How does a small protein hold on to a surface that is greasy in the middle and charged around the rim? The target, a lipocalin-like domain-containing protein from Bacteroidota, presents strands rich in isoleucine beside loops carrying glutamate, aspartate and lysine. A binder has to cover the hydrophobic side chains without stranding polar groups away from water.

The target sequence is: MKKITTYIILLFFVFSCNDDDINNDQFLGTWSLINYQCCKFSPEIFSPERINYTFFPNFSLDVQITGELGNESLVPIQENGIYSYSLELNKITIDGREYDYSFEEDLLILMDNPEADGPIIIFTKN

The starting design, a 79-residue minibinder that meets the site with two helices, is: DEEEEEELEEDIMKFIIKVPVSIKIIKKLIKELQQMSSGSKKRKKFKKEIKIIIKIHIKIIIKMYLHILEKIIEILKKQ

This is the structural model for those sequences.
């Protein structure tokens, strides 16, 4: 009786720990921002070592910028630090900004209505 | 109606502006590739990345063009 009840509780625990939430596994690790385009301005192109986004399983994001960004830079996060992100179906919100996301080979691609002058942000996996 | 025609003109203007911007981006990427040492591993990786970026810009331009055509067809169906 006690062993059967314990086994049922353990099975119930396994079912109750269902991963109904959107999986962030594809994002995990460090990504280098290599291309930023917004609006009607000239694109910003970065070497892989300049701007690193590290996505953690707990939905925190570490942003590390090496050197200085120009005063005219439009990249969405301009200071080193820990930020948050969240996922919806085909969308990621980073520090309160929502993007459609896609993965293609070693690239992470974020877009927010680029047809209407919204940004395109491209990362390469480190 | 008049609002549909104004929206079409705005969409055409956005397309006309977007095409030169995308061309400038593509030209800059190709120029950077040309400045890299032939056969280097860094150049090969960059070439793969550029191809994807160019494809993205082309897809956006095609999407904008098809959107304009769809609006023109809808307006003509009402005429």
């Amino acid at each position: 009786m006690k062993k059967i009840t314990t086994y049922i509780i353990l099975l119930f625990f396994v079912f109750s720990c269902n991963d109904d939430d959107i999986n962030n596994d594809q994002f995990l690790g460090t990504w280098s921002l290599i291309n930023y385009q917004c609006c009607k301005f000239s694109p910003e192109i970065f070497s892989p070592e300049r701007i690193n986004y590290t996505f953690f399983p707990n939905f925190s994001l570490d942003v590390q910028i090496t050197g200085e960004l120009g005063n005219e830079s439009l990249v969405p996060i301009q200071e080193n630090g820990i930020y948050s992100y969240s996922l919806e179906l085909n969308k990621i919100t980073i520090d309160g900004r929502e993007y459609d996301y896609s993965f293609e080979e070693d690239l992470l691609i974020l877009m927010d209505n680029p047809e209407a002058d919204g940004p395109i942000i491209i990362f390469t996996k480190n | 109606d008049e609002e549909e025609e104004e929206e079409l003109e705005e969409d055409i203007m956005k397309f006309i502006i977007k095409v030169p911007v995308s061309i400038k981006i593509i030209k800059k990427l190709i120029k950077e590739l040309q400045q890299m040492s032939s056969g280097s591993k860094k150049r090969k990786k960059f070439k793969k990345e550029i191809k994807i970026i160019i494809k993205i810009h082309i897809k956006i331009i095609i999407k904008m063009y098809l959107h304009i055509l769809e609006k023109i067809i809808e307006i003509l169906k009402k005429q």

Every structure and binding outcome described here is computed, not measured. All changes are made to the binder, and each design is compared with the baseline, the best design up to that point.

What happens if I52→K and K63→H are made together? In the binder's second helix, I52 rests against the target's E104, E105 and L107, while K63 lies along the target's E115 and forms a salt bridge with it. Predicted affinity falls. The design has no reliable pose, and either change could be responsible: one puts a charge in a packing position, and the other probably weakens an ion pair.

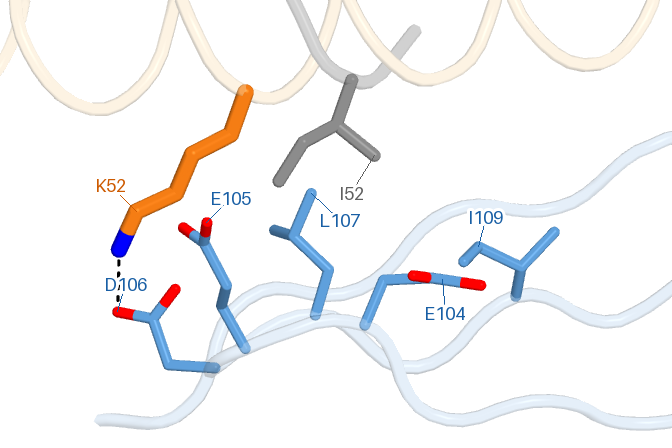
I52→K beside the target's E104, E105 and L107, with the old side chain gray, the new one orange and target residues blue, as in all close-ups. In every panel, a dashed line is a polar contact in that particular model; the text follows the consensus of the predictions, so the two can differ.

Does E49→Q make a difference? This second-helix glutamate touches the target's I34 and L107 and hydrogen-bonds to its T124. Predicted binding is essentially unchanged, so the baseline stays. Glutamine loses touch with I34 but keeps L107 and the bond to T124, suggesting that the negative charge is dispensable.

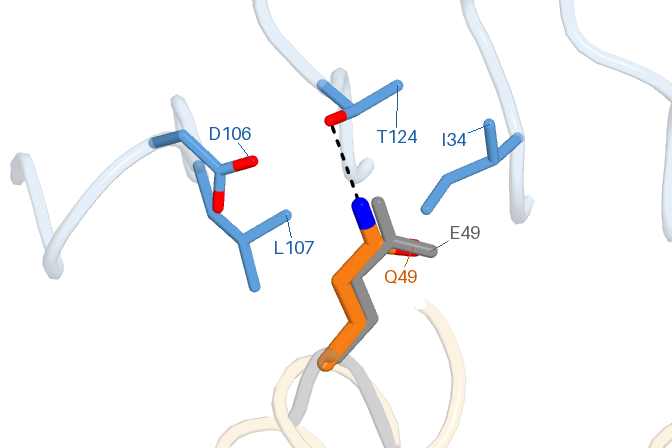
E49→Q with the target's I34, D106, L107 and T124.

How does I52→K fare alone, replacing the isoleucine that meets the target's E104, E105 and L107? It ranks worse, with no dependable placement on the target. This change is therefore harmful even without K63→H. Lysine might seem suited to the nearby glutamates, but a branched hydrophobic group probably covers L107 better.

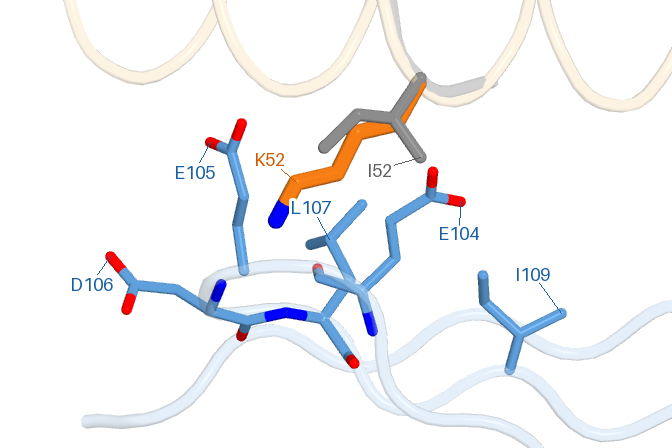
I52→K, overlaid on the baseline's pose, near the target's E104, E105 and L107.

What about K18→M with K28→W, both in the first helix? K18 only grazes the target's P114, and K28 leans on the target's I45. This design is expected to be a weaker binder, and its pose is uncertain. Tryptophan may be too bulky, or removing the lysines may cost attraction to an acidic target, but the two changes cannot be separated.

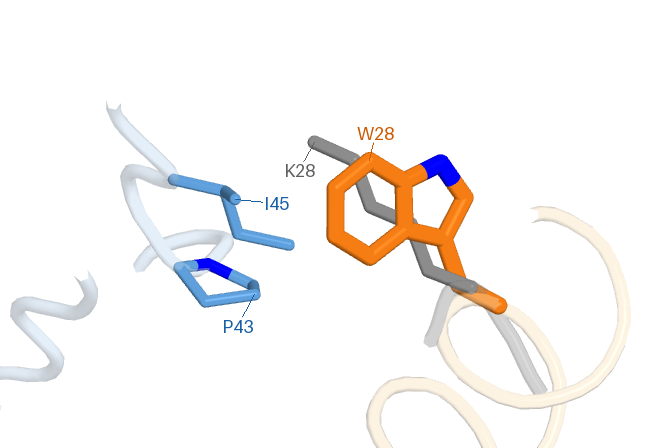
K28→W, overlaid on the baseline's pose, near the target's P43 and I45.

Where does K18→Y lead, putting an aromatic ring in place of the lysine that brushes the target's P114? Predicted binding is reduced, and no trustworthy pose emerges. So slight an original contact does not explain the loss.

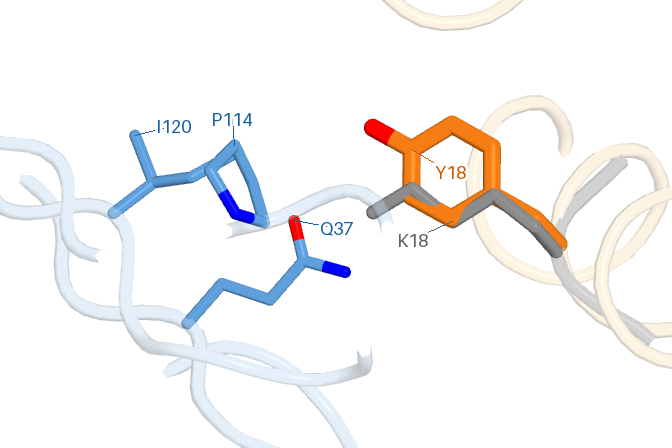
K18→Y, overlaid on the baseline's pose, near the target's Q37, P114 and I120.

What follows from K63→V, at the lysine paired with the target's E115? The design ranks worse and cannot be placed with confidence. Valine is short and uncharged, so losing the salt bridge is the likely cause.

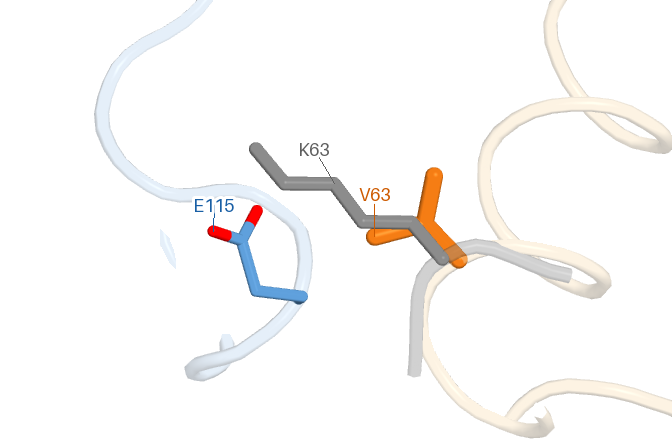
K63→V beside the target's E115.

Does the target distinguish between isomers in I56→L? The second helix's I56 sits on the target's I109 and M111, in the hydrophobic middle of the site. Predicted affinity holds about level, and the baseline is retained. The pose is too uncertain to read contacts from, though leucine plausibly offers similar hydrophobic bulk.

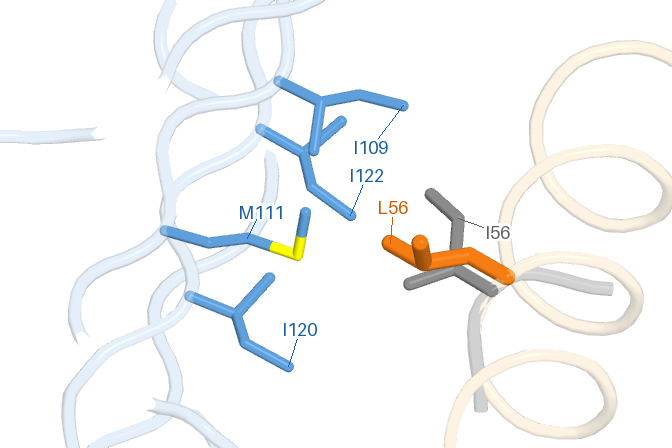
I56→L among the target's I109, M111, I120 and I122.

And what of I52→A, which trims the side chain lying against the target's E104, E105 and L107? Predicted affinity falls, again without a reliable pose. Since both alanine and lysine do worse than isoleucine, this position appears to need a substantial hydrophobic group.

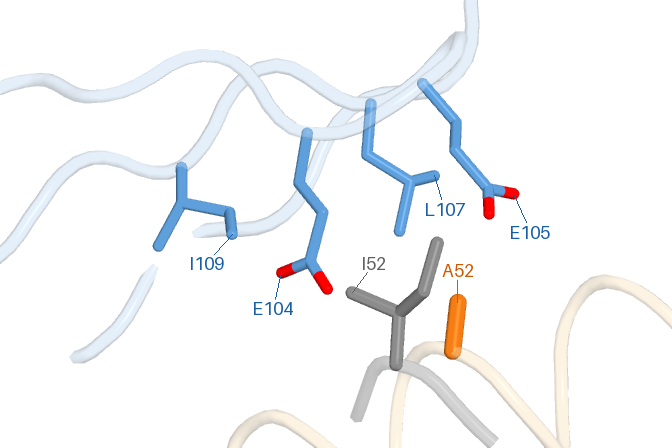
I52→A with the target's E104, E105, L107 and I109.

What does V21→N do at a first-helix position that has no consistent contact with the target? Predicted binding is improved, and this design becomes the baseline. N21 hydrogen-bonds to the backbone of the target's F41 and rests on its P43. Elsewhere, the binder's K14, K24 and K45 pick up contacts with the target's D117, P43 and D106, respectively. The amide probably helps seat the helix by satisfying a loop backbone group, which valine's side chain cannot do.

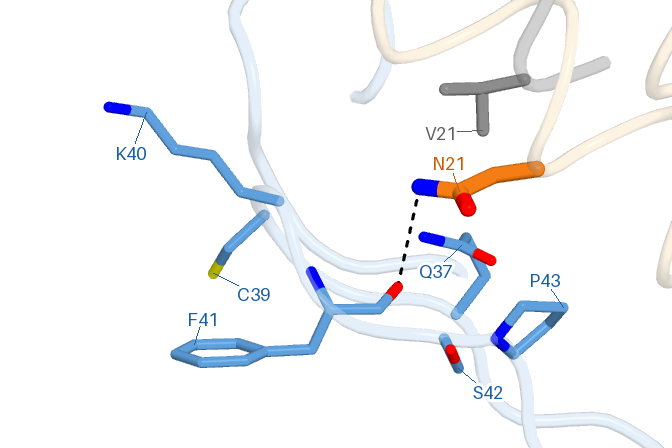
V21→N beside the target's loop residues K40, F41, S42 and P43.

Are the two basic side chains interchangeable in K45→R? The binder's K45, in the second helix, touches the target's D106 and hydrogen-bonds to the backbone of its K125. A weaker binder is expected, and the pose is unresolved. The charge is preserved, so arginine's broader tip may be the difficulty.

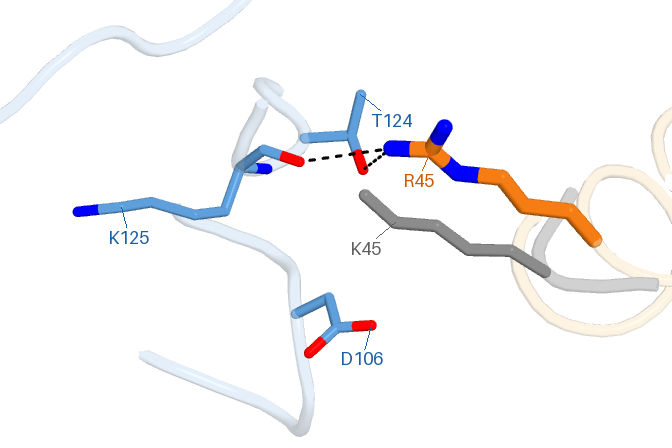
K45→R near the target's D106, T124 and K125.

What comes of I25→L in the first helix, where isoleucine now rests on the target's P43? Predicted affinity rises sharply, and the change is carried into a new baseline. L25 reaches the target's N35 and I45 as well as P43. The binder's N21 adds a hydrogen bond to the target's K40 backbone, and its H57 settles against the target's Q37, although the binder's K45 loses D106. Leucine branches farther from the backbone, which probably lets it fill this space better, and it also generally favors a helix.

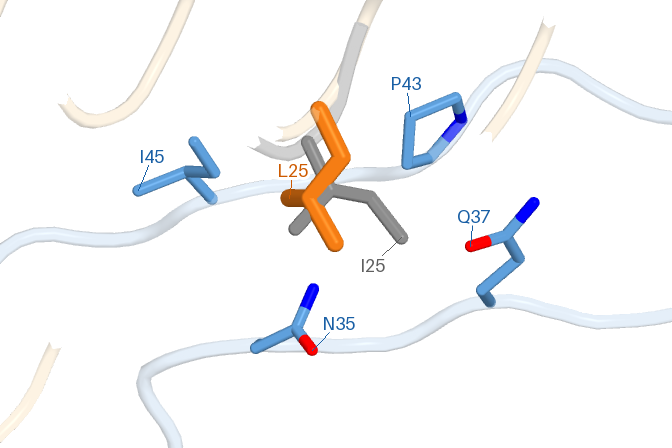
I25→L with the target's N35, Q37, P43 and I45.

How does the design respond to I56→A, where isoleucine currently contacts the target's I109? It ranks worse. Alanine only skims the target's M111, I120 and I122. The binder gains contacts through K18, I53 and K63, but its L25 loses the target's N35, and its K28 loses a hydrogen bond to the target's P43 backbone. With leucine tolerated earlier, the likely problem is an underfilled hydrophobic center.

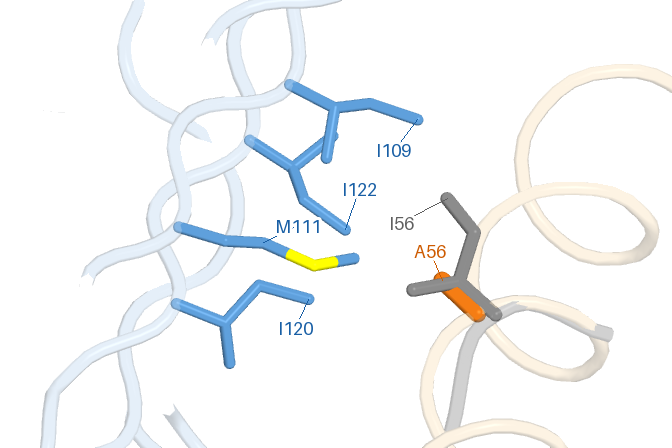
I56→A among the target's I109, M111, I120 and I122.

What is the effect of E5→I together with I60→V? E5, in the first helix, makes no lasting target contact, while I60, in the second, lies against the target's P114, E115 and I120. The design is expected to be a stronger binder, and both changes enter the baseline. I5 remains off the interface, V60 keeps P114 and E115 but leaves I120, and the binder's I53 gains the target's I34. The smaller valine may let the helix settle differently, but neither change can be credited alone.

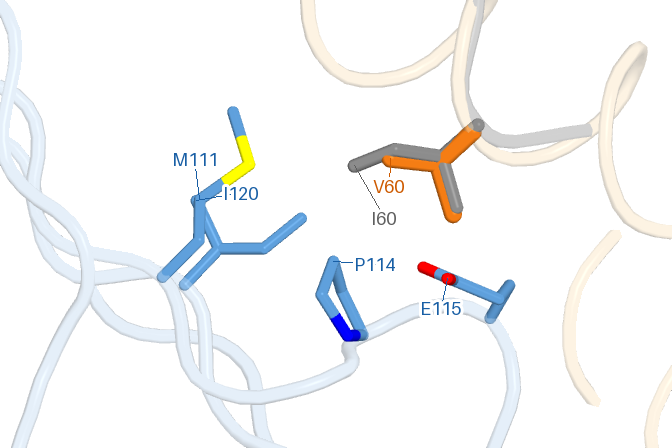
I60→V with the target's M111, P114, E115 and I120.

What does K14→L bring, replacing a first-helix lysine that touches the target's D117? Predicted binding is about the same, and the change is not kept. Leucine contacts the target's K40, A116 and D117, and the binder's K18 gains the target's C39 and a hydrogen bond to its P114 backbone. However, the binder's K28 loses its bond to the target's P43 backbone, so gains and losses may cancel.

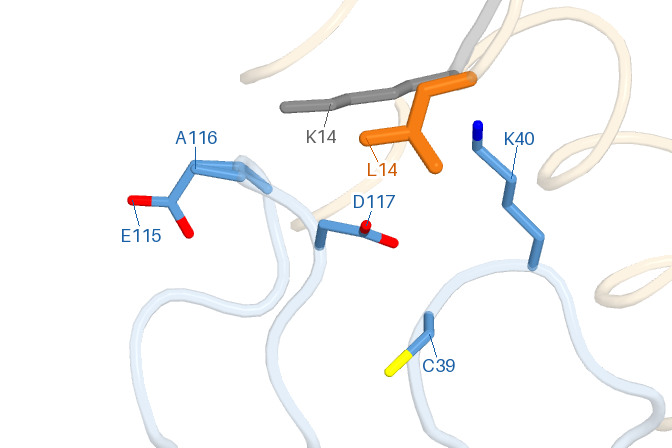
K14→L near the target's K40, A116 and D117.

How does one polar group compare with another in N21→S? The asparagine hydrogen-bonds to the backbone of the target's K40 and F41 and touches its P43. Predicted affinity falls. Serine bonds to the target's Q37 instead, and the binder's I53 gains the target's N35, while the binder's K28 loses its bond to the P43 backbone. Taken with the original valine, this suggests that holding the loop takes both the reach and the polarity of an amide.

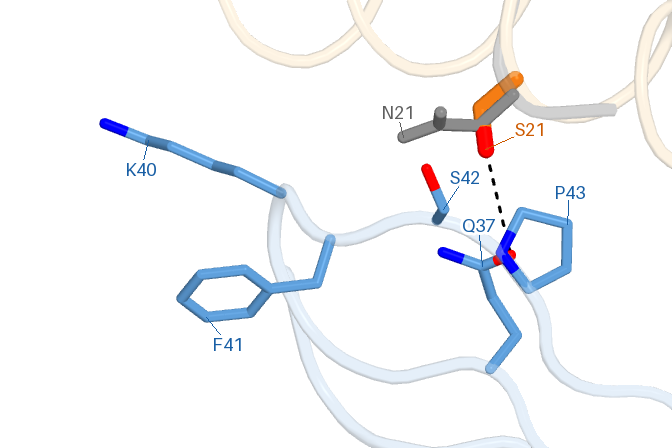
N21→S with the target's Q37, K40, F41 and P43.

What results from E49→H with H67→R, both in the second helix? E49 touches the target's L107 and hydrogen-bonds to its T124, whereas H67 has no regular partner. The ranking hardly moves, and the baseline stands. H49 keeps L107 and trades T124 for packing and a hydrogen bond with the target's D106, while R67 stays unengaged. The binder's K45 and I53 lose the target's K125 backbone and I34, respectively. As with glutamine, position 49 seems to accept another polar group.

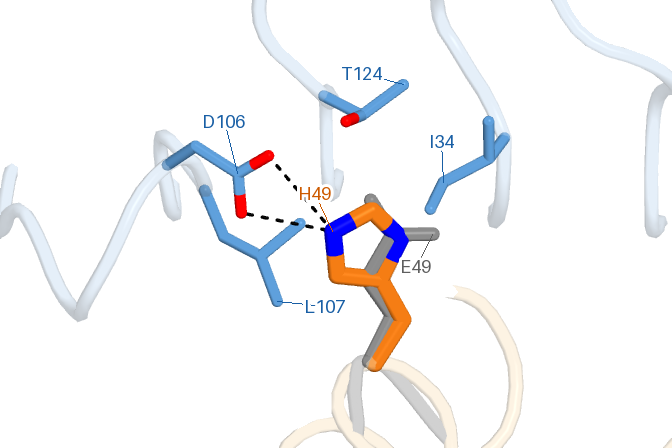
E49→H with the target's I34, D106, L107 and T124.

How do K55→L and I56→L behave together? In the second helix, K55 forms a salt bridge with the target's E104, and I56 meets its I109. Predicted binding is reduced. L56 spreads over the target's I109, M111 and I122, but L55 finds no stable partner, and the binder's I53 loses the target's I34. Because I56→L alone was neutral on an earlier baseline, the missing salt bridge is the likelier cause, though K55→L is never tested alone.

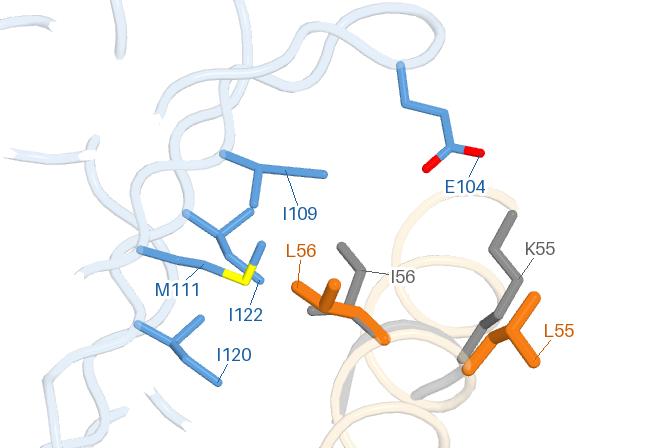
K55→L and I56→L with the target's E104, I109, M111 and I122.

The best design overall carries E5→I, V21→N, I25→L and I60→V. It ranks far better than the start, and its interface is predicted with confidence.

Its sequence is: DEEEIEELEEDIMKFIIKVPNSIKLIKKLIKELQQMSSGSKKRKKFKKEIKIIIKIHIKVIIKMYLHILEKIIEILKKQ

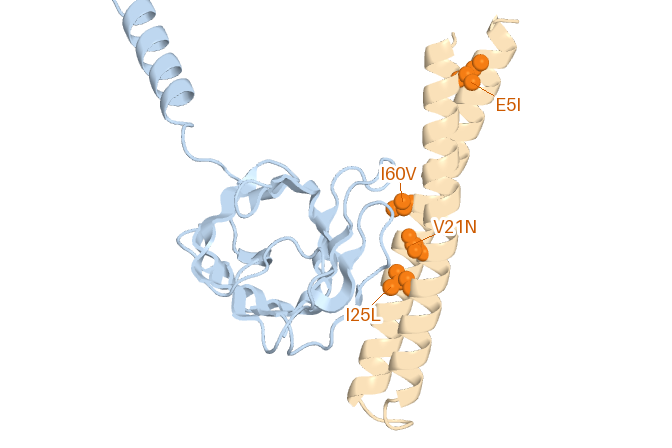
The final complex, with the target pale blue, the binder pale orange and side chains that differ from the start as orange spheres.

On the binder's first helix, the predictions favor asparagine at 21 to hydrogen-bond with the target's K40 and F41 backbone, and leucine at 25 to cover the target's N35, P43 and I45. On the second helix, they favor full-sized hydrophobic groups at 52 and 56, against the target's L107 and I109. The binder's I53 and H57 also cover the strands in the model, though neither is varied, and valine at 60 is favored only as part of a pair of changes.

Around the rim, the predictions favor keeping lysine at binder position 45 and, more tentatively, at 55 opposite the target's E104 and at 63, which pairs with the target's E115 in the starting design. Binder positions 14 and 49 allow some latitude. They argue against alanine at 52 or 56, lysine at 52, serine or valine at 21, tyrosine at 18, arginine at 45 and valine at 63. In these models, the target prefers well-fitted aliphatic side chains over its strands, bordered by polar groups long enough to reach its loops.